User: Which surface of the target does this 84-residue minibinder cover? The target is a STAS domain-containing protein from Acidobacteriota.

Target sequence: MPTQITQIDDASGAHTILRIAGSLTLADAELLACICTELQAQRDVHITLDLSDLNFLDSDSAAVLARLKQQHGIALEGVHLLVQQVIDQAEQGQD

Starting binder: SDEEGRYLLAQAWLVLFGLKLDPDIIEKFIEEYGGDIDEFERRVRRMFDRFINWARENGDEELAAELERLKAEALAAIEERRRQ

The predicted pose of the binder on its target:
């Protein structure tokens, strides 16, 4: 399933939520990082990445997201929900 | 299959990254789903053990070894939070 990125700004324009759905691979994560840094360069904005609808995240993409959080002050939300979904699937859906 | 093995490895990485990226992940788990840190650890162990068993049953010892390494990192991360 391809990556879908939906941008949601608050009314003030000071806070932007990027909702990420589908599968996030390295190429898409790098594009997302470019989007985030460009938004920050153009505006004094706080960015939140909502990851609650992701189906897949590989290790390279996760490293990009970690760098965004650690070095660019970008908030990540919904990570605990992804982890819970993985744990639940392992309990329910093994062969 | 190779596709199933790649999927399991990606799932294992997601759990490990969640433990490293979200400082409140265990607290959020407990708040949402009940239990305690010991129950969270048991569920993580069970998940990893099921992935490792699948890899060994399919003869993929390289995948099994990688999953063992990720399991150890995940459990170490949980133990570190237990000490805080």
């Amino acid at each position: 399933m391809p990556t879908q990125i939906t941008q949601i700004d608050d009314a003030s324009g000071a806070h932007t939520i990027l909702r990420i759905a589908g599968s996030l691979t390295l190429a898409d994560a790098e594009l997302l990082a470019c989007i985030c840094t460009e938004l920050q360069a153009q505006r004094d904005v706080h960015i939140t990445l909502d990851l609650s609808d992701l189906n897949f995240l590989d290790s390279d993409s996760a490293a990009v997201l970690a760098r965004l959080k650690q070095q660019h002050g970008i908030a990540l939300e919904g990570v605990h929900l992804l982890v819970q979904q993985v744990i639940d699937q392992a309990e329910q859906g093994q062969d | 299959s190779d596709e199933e093995g790649r999927y399991l490895l990606a799932q294992a990485w997601l759990v490990l990254f969640g433990l490293k990226l979200d400082p409140d992940i265990i607290e959020k788990f407990i708040e949402e789903y009940g239990g305690d840190i010991d129950e969270f650890e048991r569920r993580v162990r069970r998940m990893f053990d099921r992935f490792i068993n699948w890899a060994r049953e399919n003869g993929d010892e390289e995948l099994a070894a990688e999953l063992e390494r990720l399991k150890a990192e995940a459990l170490a991360a949980i133990e570190e939070r237990r000490r805080q």

Reply: It covers the target's loop residues Phe56 and Leu57, the helical stretch from Ser59 to Ala66, and a helical face from His80 to Glu91, using three helices of its own. All structures and binding outcomes here are computed, not measured. Every edit is to the binder, and each variant is compared with the parent, the best design so far.

User: The binder's Phe17, in helix 1, rests on target Ala62. Is F17I likely to hurt the interaction?

Reply: Yes, it is predicted to hurt, so Phe17 stays. Isoleucine still touches target Ala62, but probably fills the space less well than a broad aromatic ring.

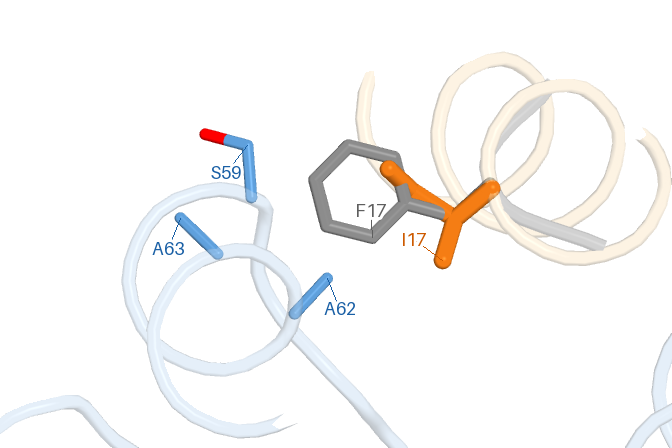
F17I near target Ser59, Ala62 and Ala63, with the old side chain gray, the new one orange and target residues blue. These views use one predicted model apiece and draw its polar contacts as dashes; some don't hold up in repeat predictions, and the text doesn't count them.

User: Ile25, in binder helix 2, lies against target His80 and Val83. Which should bind more tightly, I25T or the parent?

Reply: Neither; they look equivalent in the predictions, and the parent stays. Threonine keeps both contacts, perhaps because it branches as isoleucine does.

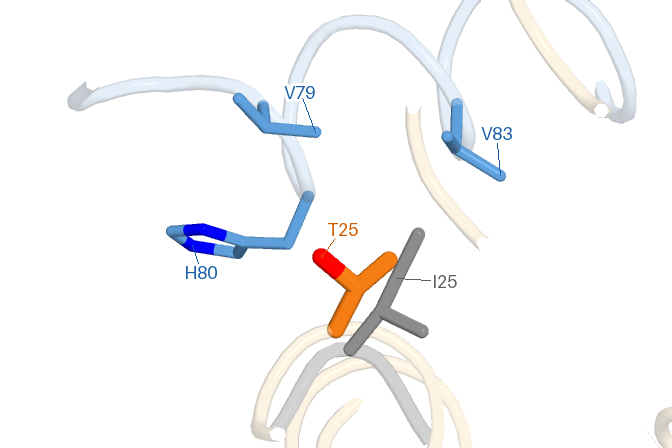
I25T beside target Val79, His80 and Val83.

User: The binder's Val15 touches target Val83 and Val86. What does V15K do to predicted binding strength?

Reply: It falls sharply, and the edit is dropped. No reliable bound arrangement emerges. A long, charged side chain probably cannot be accommodated against these nonpolar valines.

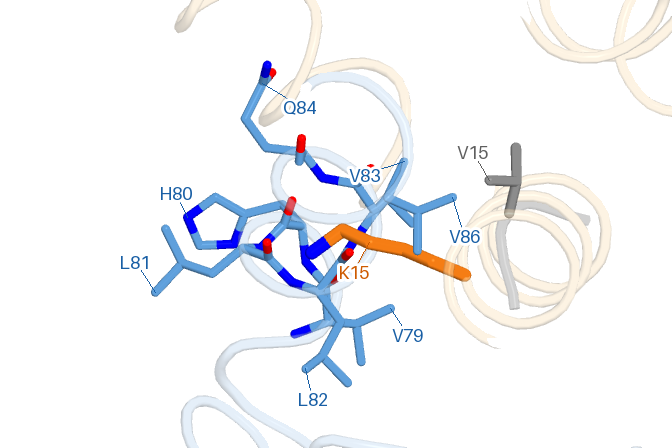
V15K laid onto the parent's pose, near target Val79 through Gln84 and Val86.

User: On the binder, Glu4 has no steady contact, Leu21 touches target Ala66, and Tyr33 touches target Gln84. Would E4R, L21V and Y33K together hurt?

Reply: No, they are predicted to help, and this variant becomes the parent. Val21 meets target Ala66, Lys69, Leu76 and Val79. Lys33 keeps target Gln84 and adds a salt bridge to Asp88, while Arg4 finds no steady partner. Closer packing or the charge pair could explain the gain, but no edit is isolated.

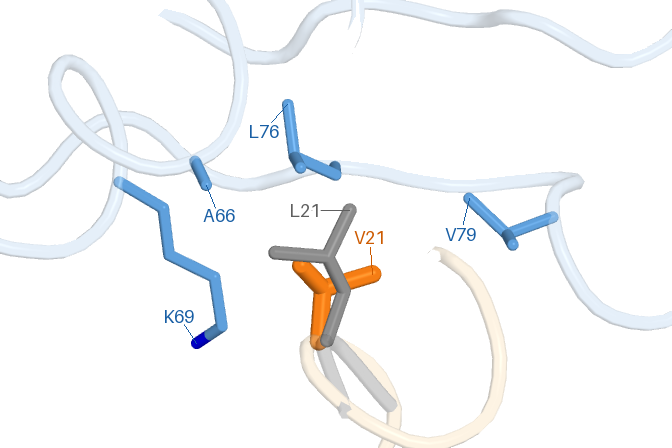
L21V among target Ala66, Lys69, Leu76 and Val79.

User: The binder's Arg6 grazes target Phe56, and its Glu32 grazes target Gln84. How does R6F with E32D compare with the parent?

Reply: Predicted binding is about equal, so neither edit is kept. Phe6 settles on target Phe56 and Asp32 hydrogen-bonds to target Gln84. The binder's Tyr7 loses its hydrogen bond to target Gln89, which may offset those additions.

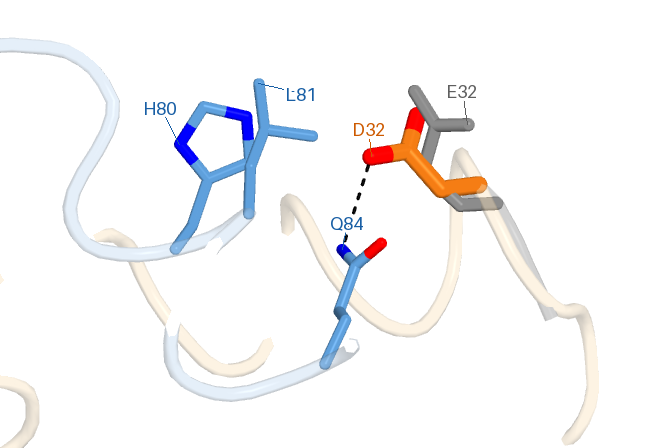
E32D near target His80, Leu81 and Gln84.

User: Binder Gln11 touches target Val86, Val21 sits by target Ala66, Lys69, Leu76 and Val79, and Lys33 meets target Gln84 and Asp88. What is the impact of Q11L, V21D and K33Y?

Reply: Predicted binding strength drops steeply, and the parent stands. Leu11 still touches target Val86, and Tyr33 meets both of lysine's partners without the salt bridge. Asp21 pairs with target Lys69 but loses the three nonpolar neighbors. A charge in that greasy spot is a plausible culprit, though the edits cannot be separated.

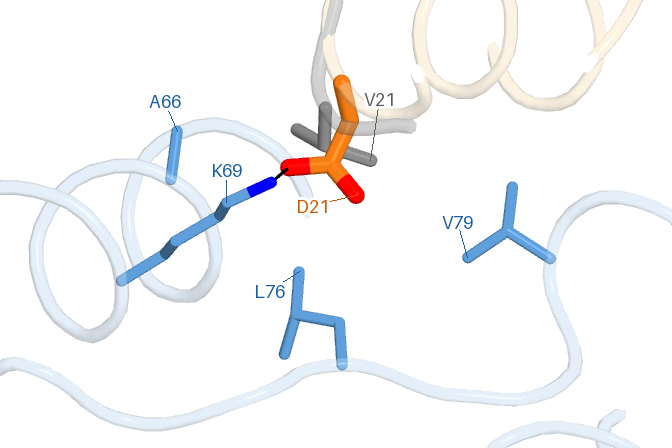
V21D with target Ala66, Lys69, Leu76 and Val79.

User: Phe29, in binder helix 2, leans on target Gln84. Is F29Y likely to hurt?

Reply: No, the modelled interaction stays about the same, and Phe29 remains. Tyrosine touches target Gln84 and Ile87, while binder Arg43 loses its salt bridge to target Glu91. The added hydroxyl seems to be tolerated without any net benefit.

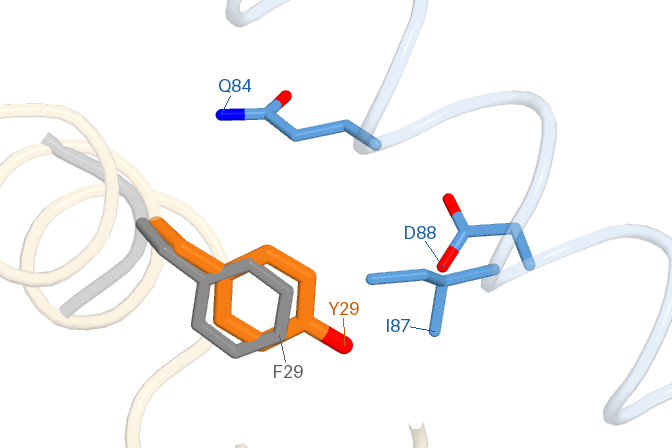
F29Y beside target Gln84, Ile87 and Asp88.

User: The binder's own Gln84, its terminal residue, has no steady target contact. Which should bind more tightly, Q84N or the parent?

Reply: Neither is predicted to have the edge, so the parent stays. Asparagine makes no lasting contact either, so shortening this side chain probably leaves the interface alone.

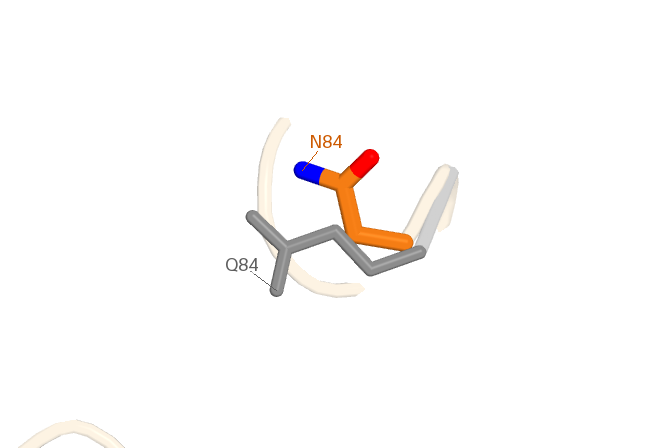
Q84N, with no target residue close enough to draw.

User: Binder Arg6 only brushes target Phe56. What is the impact of R6M?

Reply: Computed binding strength is essentially unaffected, and Arg6 stays. Methionine holds no steady contact. Together with the phenylalanine variant, this suggests the position contributes little.

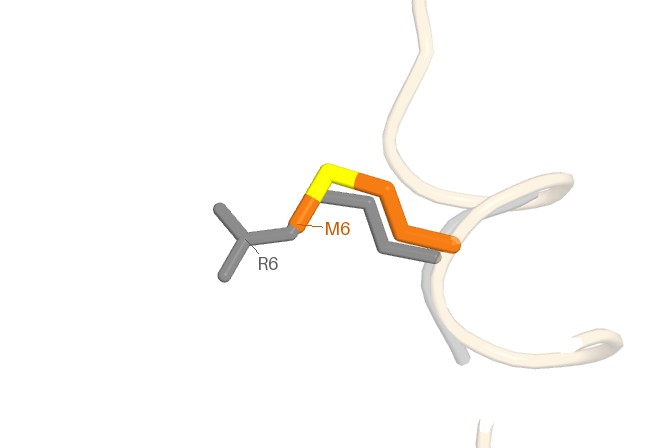
R6M, with no target residue near enough to be shown.

User: Binder Glu32 grazes target Gln84, and Lys33 touches it while pairing with target Asp88. Binder Arg43 rests on target Ile87 and Glu91 and forms salt bridges to Asp88 and Glu91. Would E32L, K33D and R43K hurt?

Reply: No, predicted binding barely moves, and the parent is retained. Leu32 lies against target Gln84, and Asp33 hydrogen-bonds to it despite sitting near the like-charged Asp88. Lys43 keeps the packing but neither salt bridge. These charge pairs appear dispensable, unless the new contacts compensate.

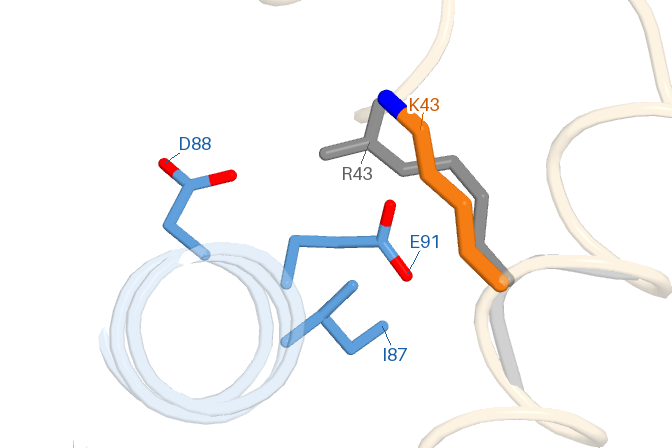
R43K near target Ile87, Asp88 and Glu91.

User: Arg50, in binder helix 3, hydrogen-bonds to the backbone of target Ala90. How does R50H compare with the parent?

Reply: They look equivalent in the models, so Arg50 stays. Histidine loses that bond and only skims target Asp95, suggesting the bond adds little.

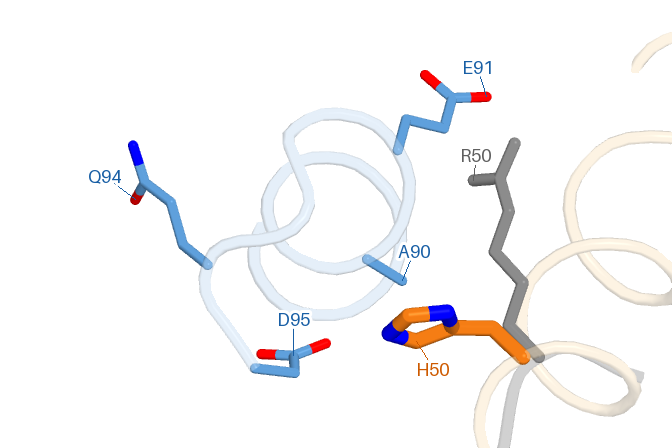
R50H near target Ala90, Glu91, Gln94 and Asp95.

User: The binder's Trp13 lies on target Ser59. What does W13H do to predicted binding strength?

Reply: It increases, and His13 is carried forward. Histidine touches the same serine, while binder Phe51 loses contact with target Ala90. A smaller, more polar ring may suit the serine better, but the contacts do not explain the gain.

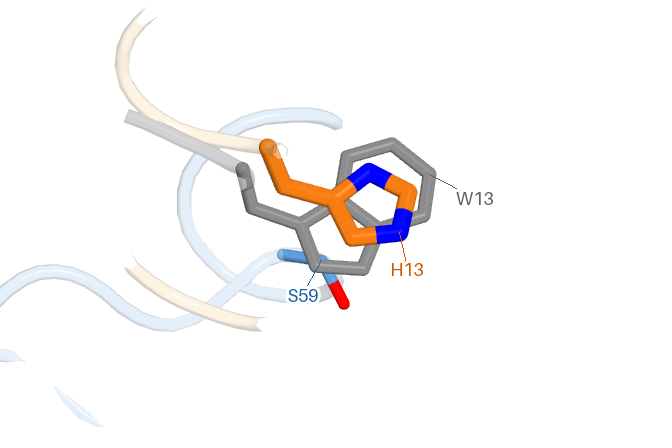
W13H beside target Ser59.

User: Binder Gln11 touches target Val86, and Leu14 rests on target Leu82, Val83 and Val86. Are Q11K and L14I likely to hurt?

Reply: No, the pair is predicted to help, giving a new parent. Lys11 keeps target Val86, hydrogen-bonds to Gln89 and forms a salt bridge with Asp95. Ile14 adds target Leu57 to leucine's three partners. Either the polar links or the wider nonpolar packing could be responsible.

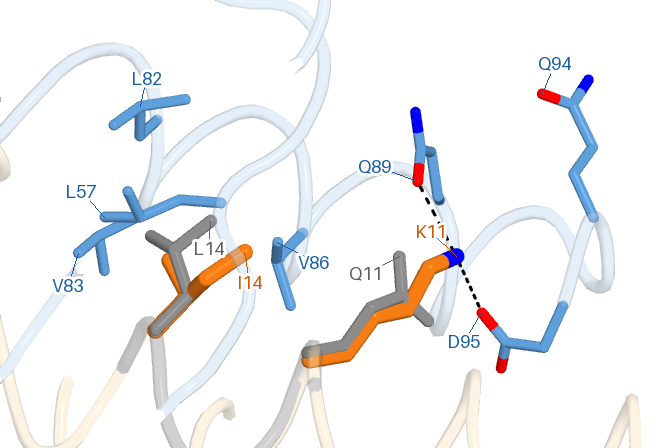
L14I and Q11K with target Leu57, Leu82, Val83, Val86, Gln89, Gln94 and Asp95.

User: Binder His13 touches target Ser59, Val15 now just grazes target Val83 and Val86, and Phe40 grazes target Ile87. Which should bind more tightly, the parent or a variant with H13L, V15G and F40M?

Reply: The parent, by a wide predicted margin, so it stays. The variant has no dependable docked position. Glycine may loosen helix 1, leucine removes a polar ring, and methionine may disturb the binder's own packing, but the blame cannot be assigned.

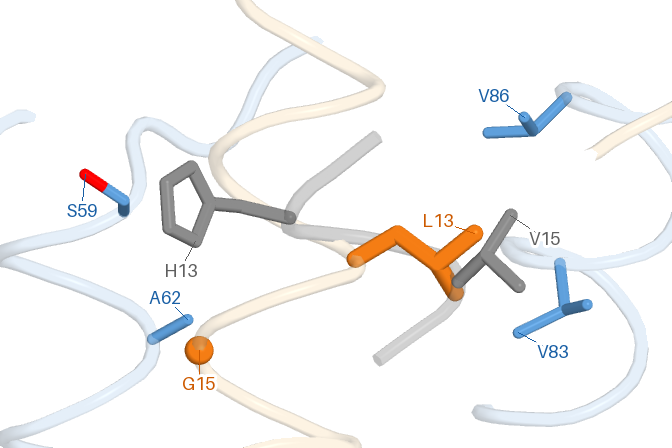
H13L and V15G near target Ser59, Ala62, Val83 and Val86.

User: The binder's Ala10 sits against target Phe56. What is the impact of A10S?

Reply: Predicted binding strength rises, and Ser10 joins the parent. Serine keeps that contact and hydrogen-bonds to the backbone of target Leu57. A few contacts elsewhere slip, but the small hydroxyl probably helps by satisfying a backbone group with little added bulk.

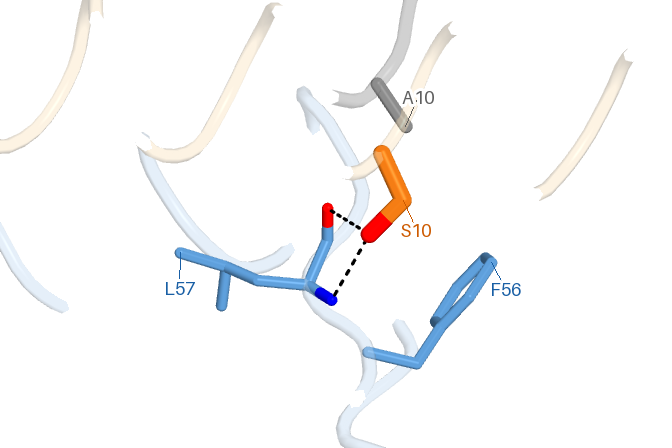
A10S beside target Phe56 and Leu57.

User: Gly18, in binder helix 1, lightly contacts target Val79 and Val83. Is G18L likely to hurt?

Reply: Yes, it is predicted to hurt badly, so Gly18 stays. Leucine touches target Val79, Leu82 and Val83, but binder Ile14 loses target Val83, and binder Phe17 loses target Leu51 and Val79. Despite other new contacts, the bulk probably wedges the helix out of its close fit.

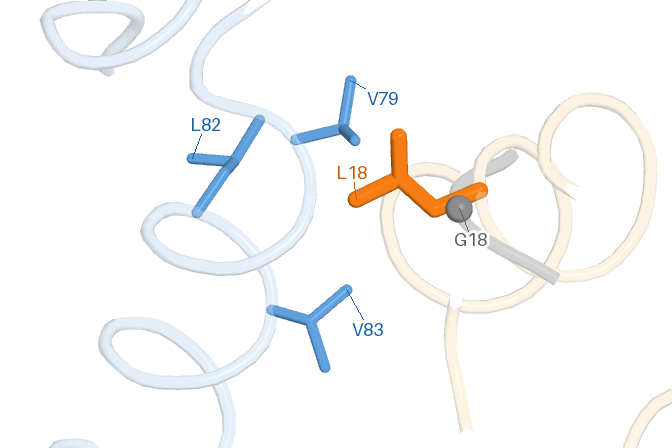
G18L against target Val79, Leu82 and Val83.

User: Binder Lys28 lies against target His80. How does K28N compare with the parent?

Reply: They are predicted to bind about equally, and Lys28 remains. Asparagine still touches target His80, so the contact seems to need neither lysine's length nor its charge.

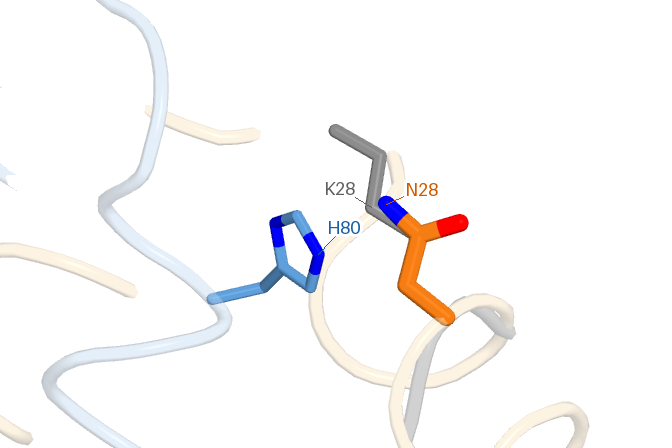
K28N beside target His80.

User: Which design is best overall, and what does this target want from a binder?

Reply: The best carries E4R, A10S, Q11K, W13H, L14I, L21V and Y33K, and is predicted to bind far better than the starting design, with a confidently modelled interface.

Final binder: SDERGRYLLSKAHIVLFGLKVDPDIIEKFIEEKGGDIDEFERRVRRMFDRFINWARENGDEELAAELERLKAEALAAIEERRRQ

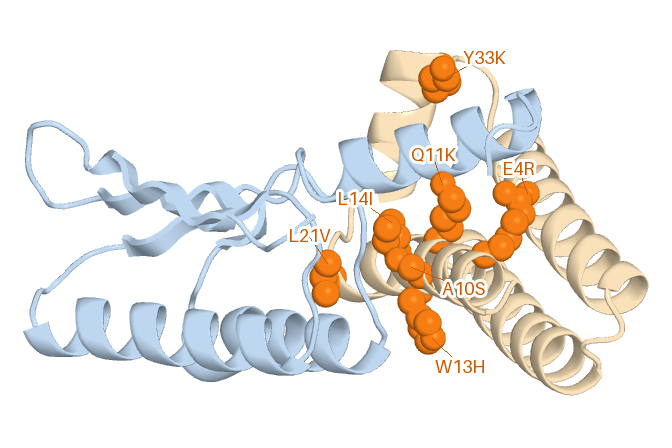
The final complex, with the target pale blue, the binder pale orange and side chains that differ from the start as orange spheres.

The predictions favor a close, nonpolar fit along binder helix 1. The aromatic Phe17 meets target Leu51, Leu57, Ala62, Leu65, Leu76 and Val79. Binder Ile14 covers target Leu57, Leu82, Val83 and Val86, and binder Val21 meets target Ala66, Leu76 and Val79. Beside them, the models favor valine at binder position 15 and glycine at 18.

Around that core, they favor polar side chains: serine at binder position 10 for the target's Leu57 backbone, histidine at 13 beside target Ser59, and lysine at 11 toward target Gln89. Lys11, Ile14 and Val21 each arrived with other edits, so their individual worth is uncertain. Binder helices 2 and 3 cover the target from His80 to Asp95 and tolerate more, including lost salt bridges.

The predictions argue against bulk at binder position 18, lysine at 15 and isoleucine in place of the ring at 17. Less certainly, they disfavor aspartate at 21 and glycine at 15.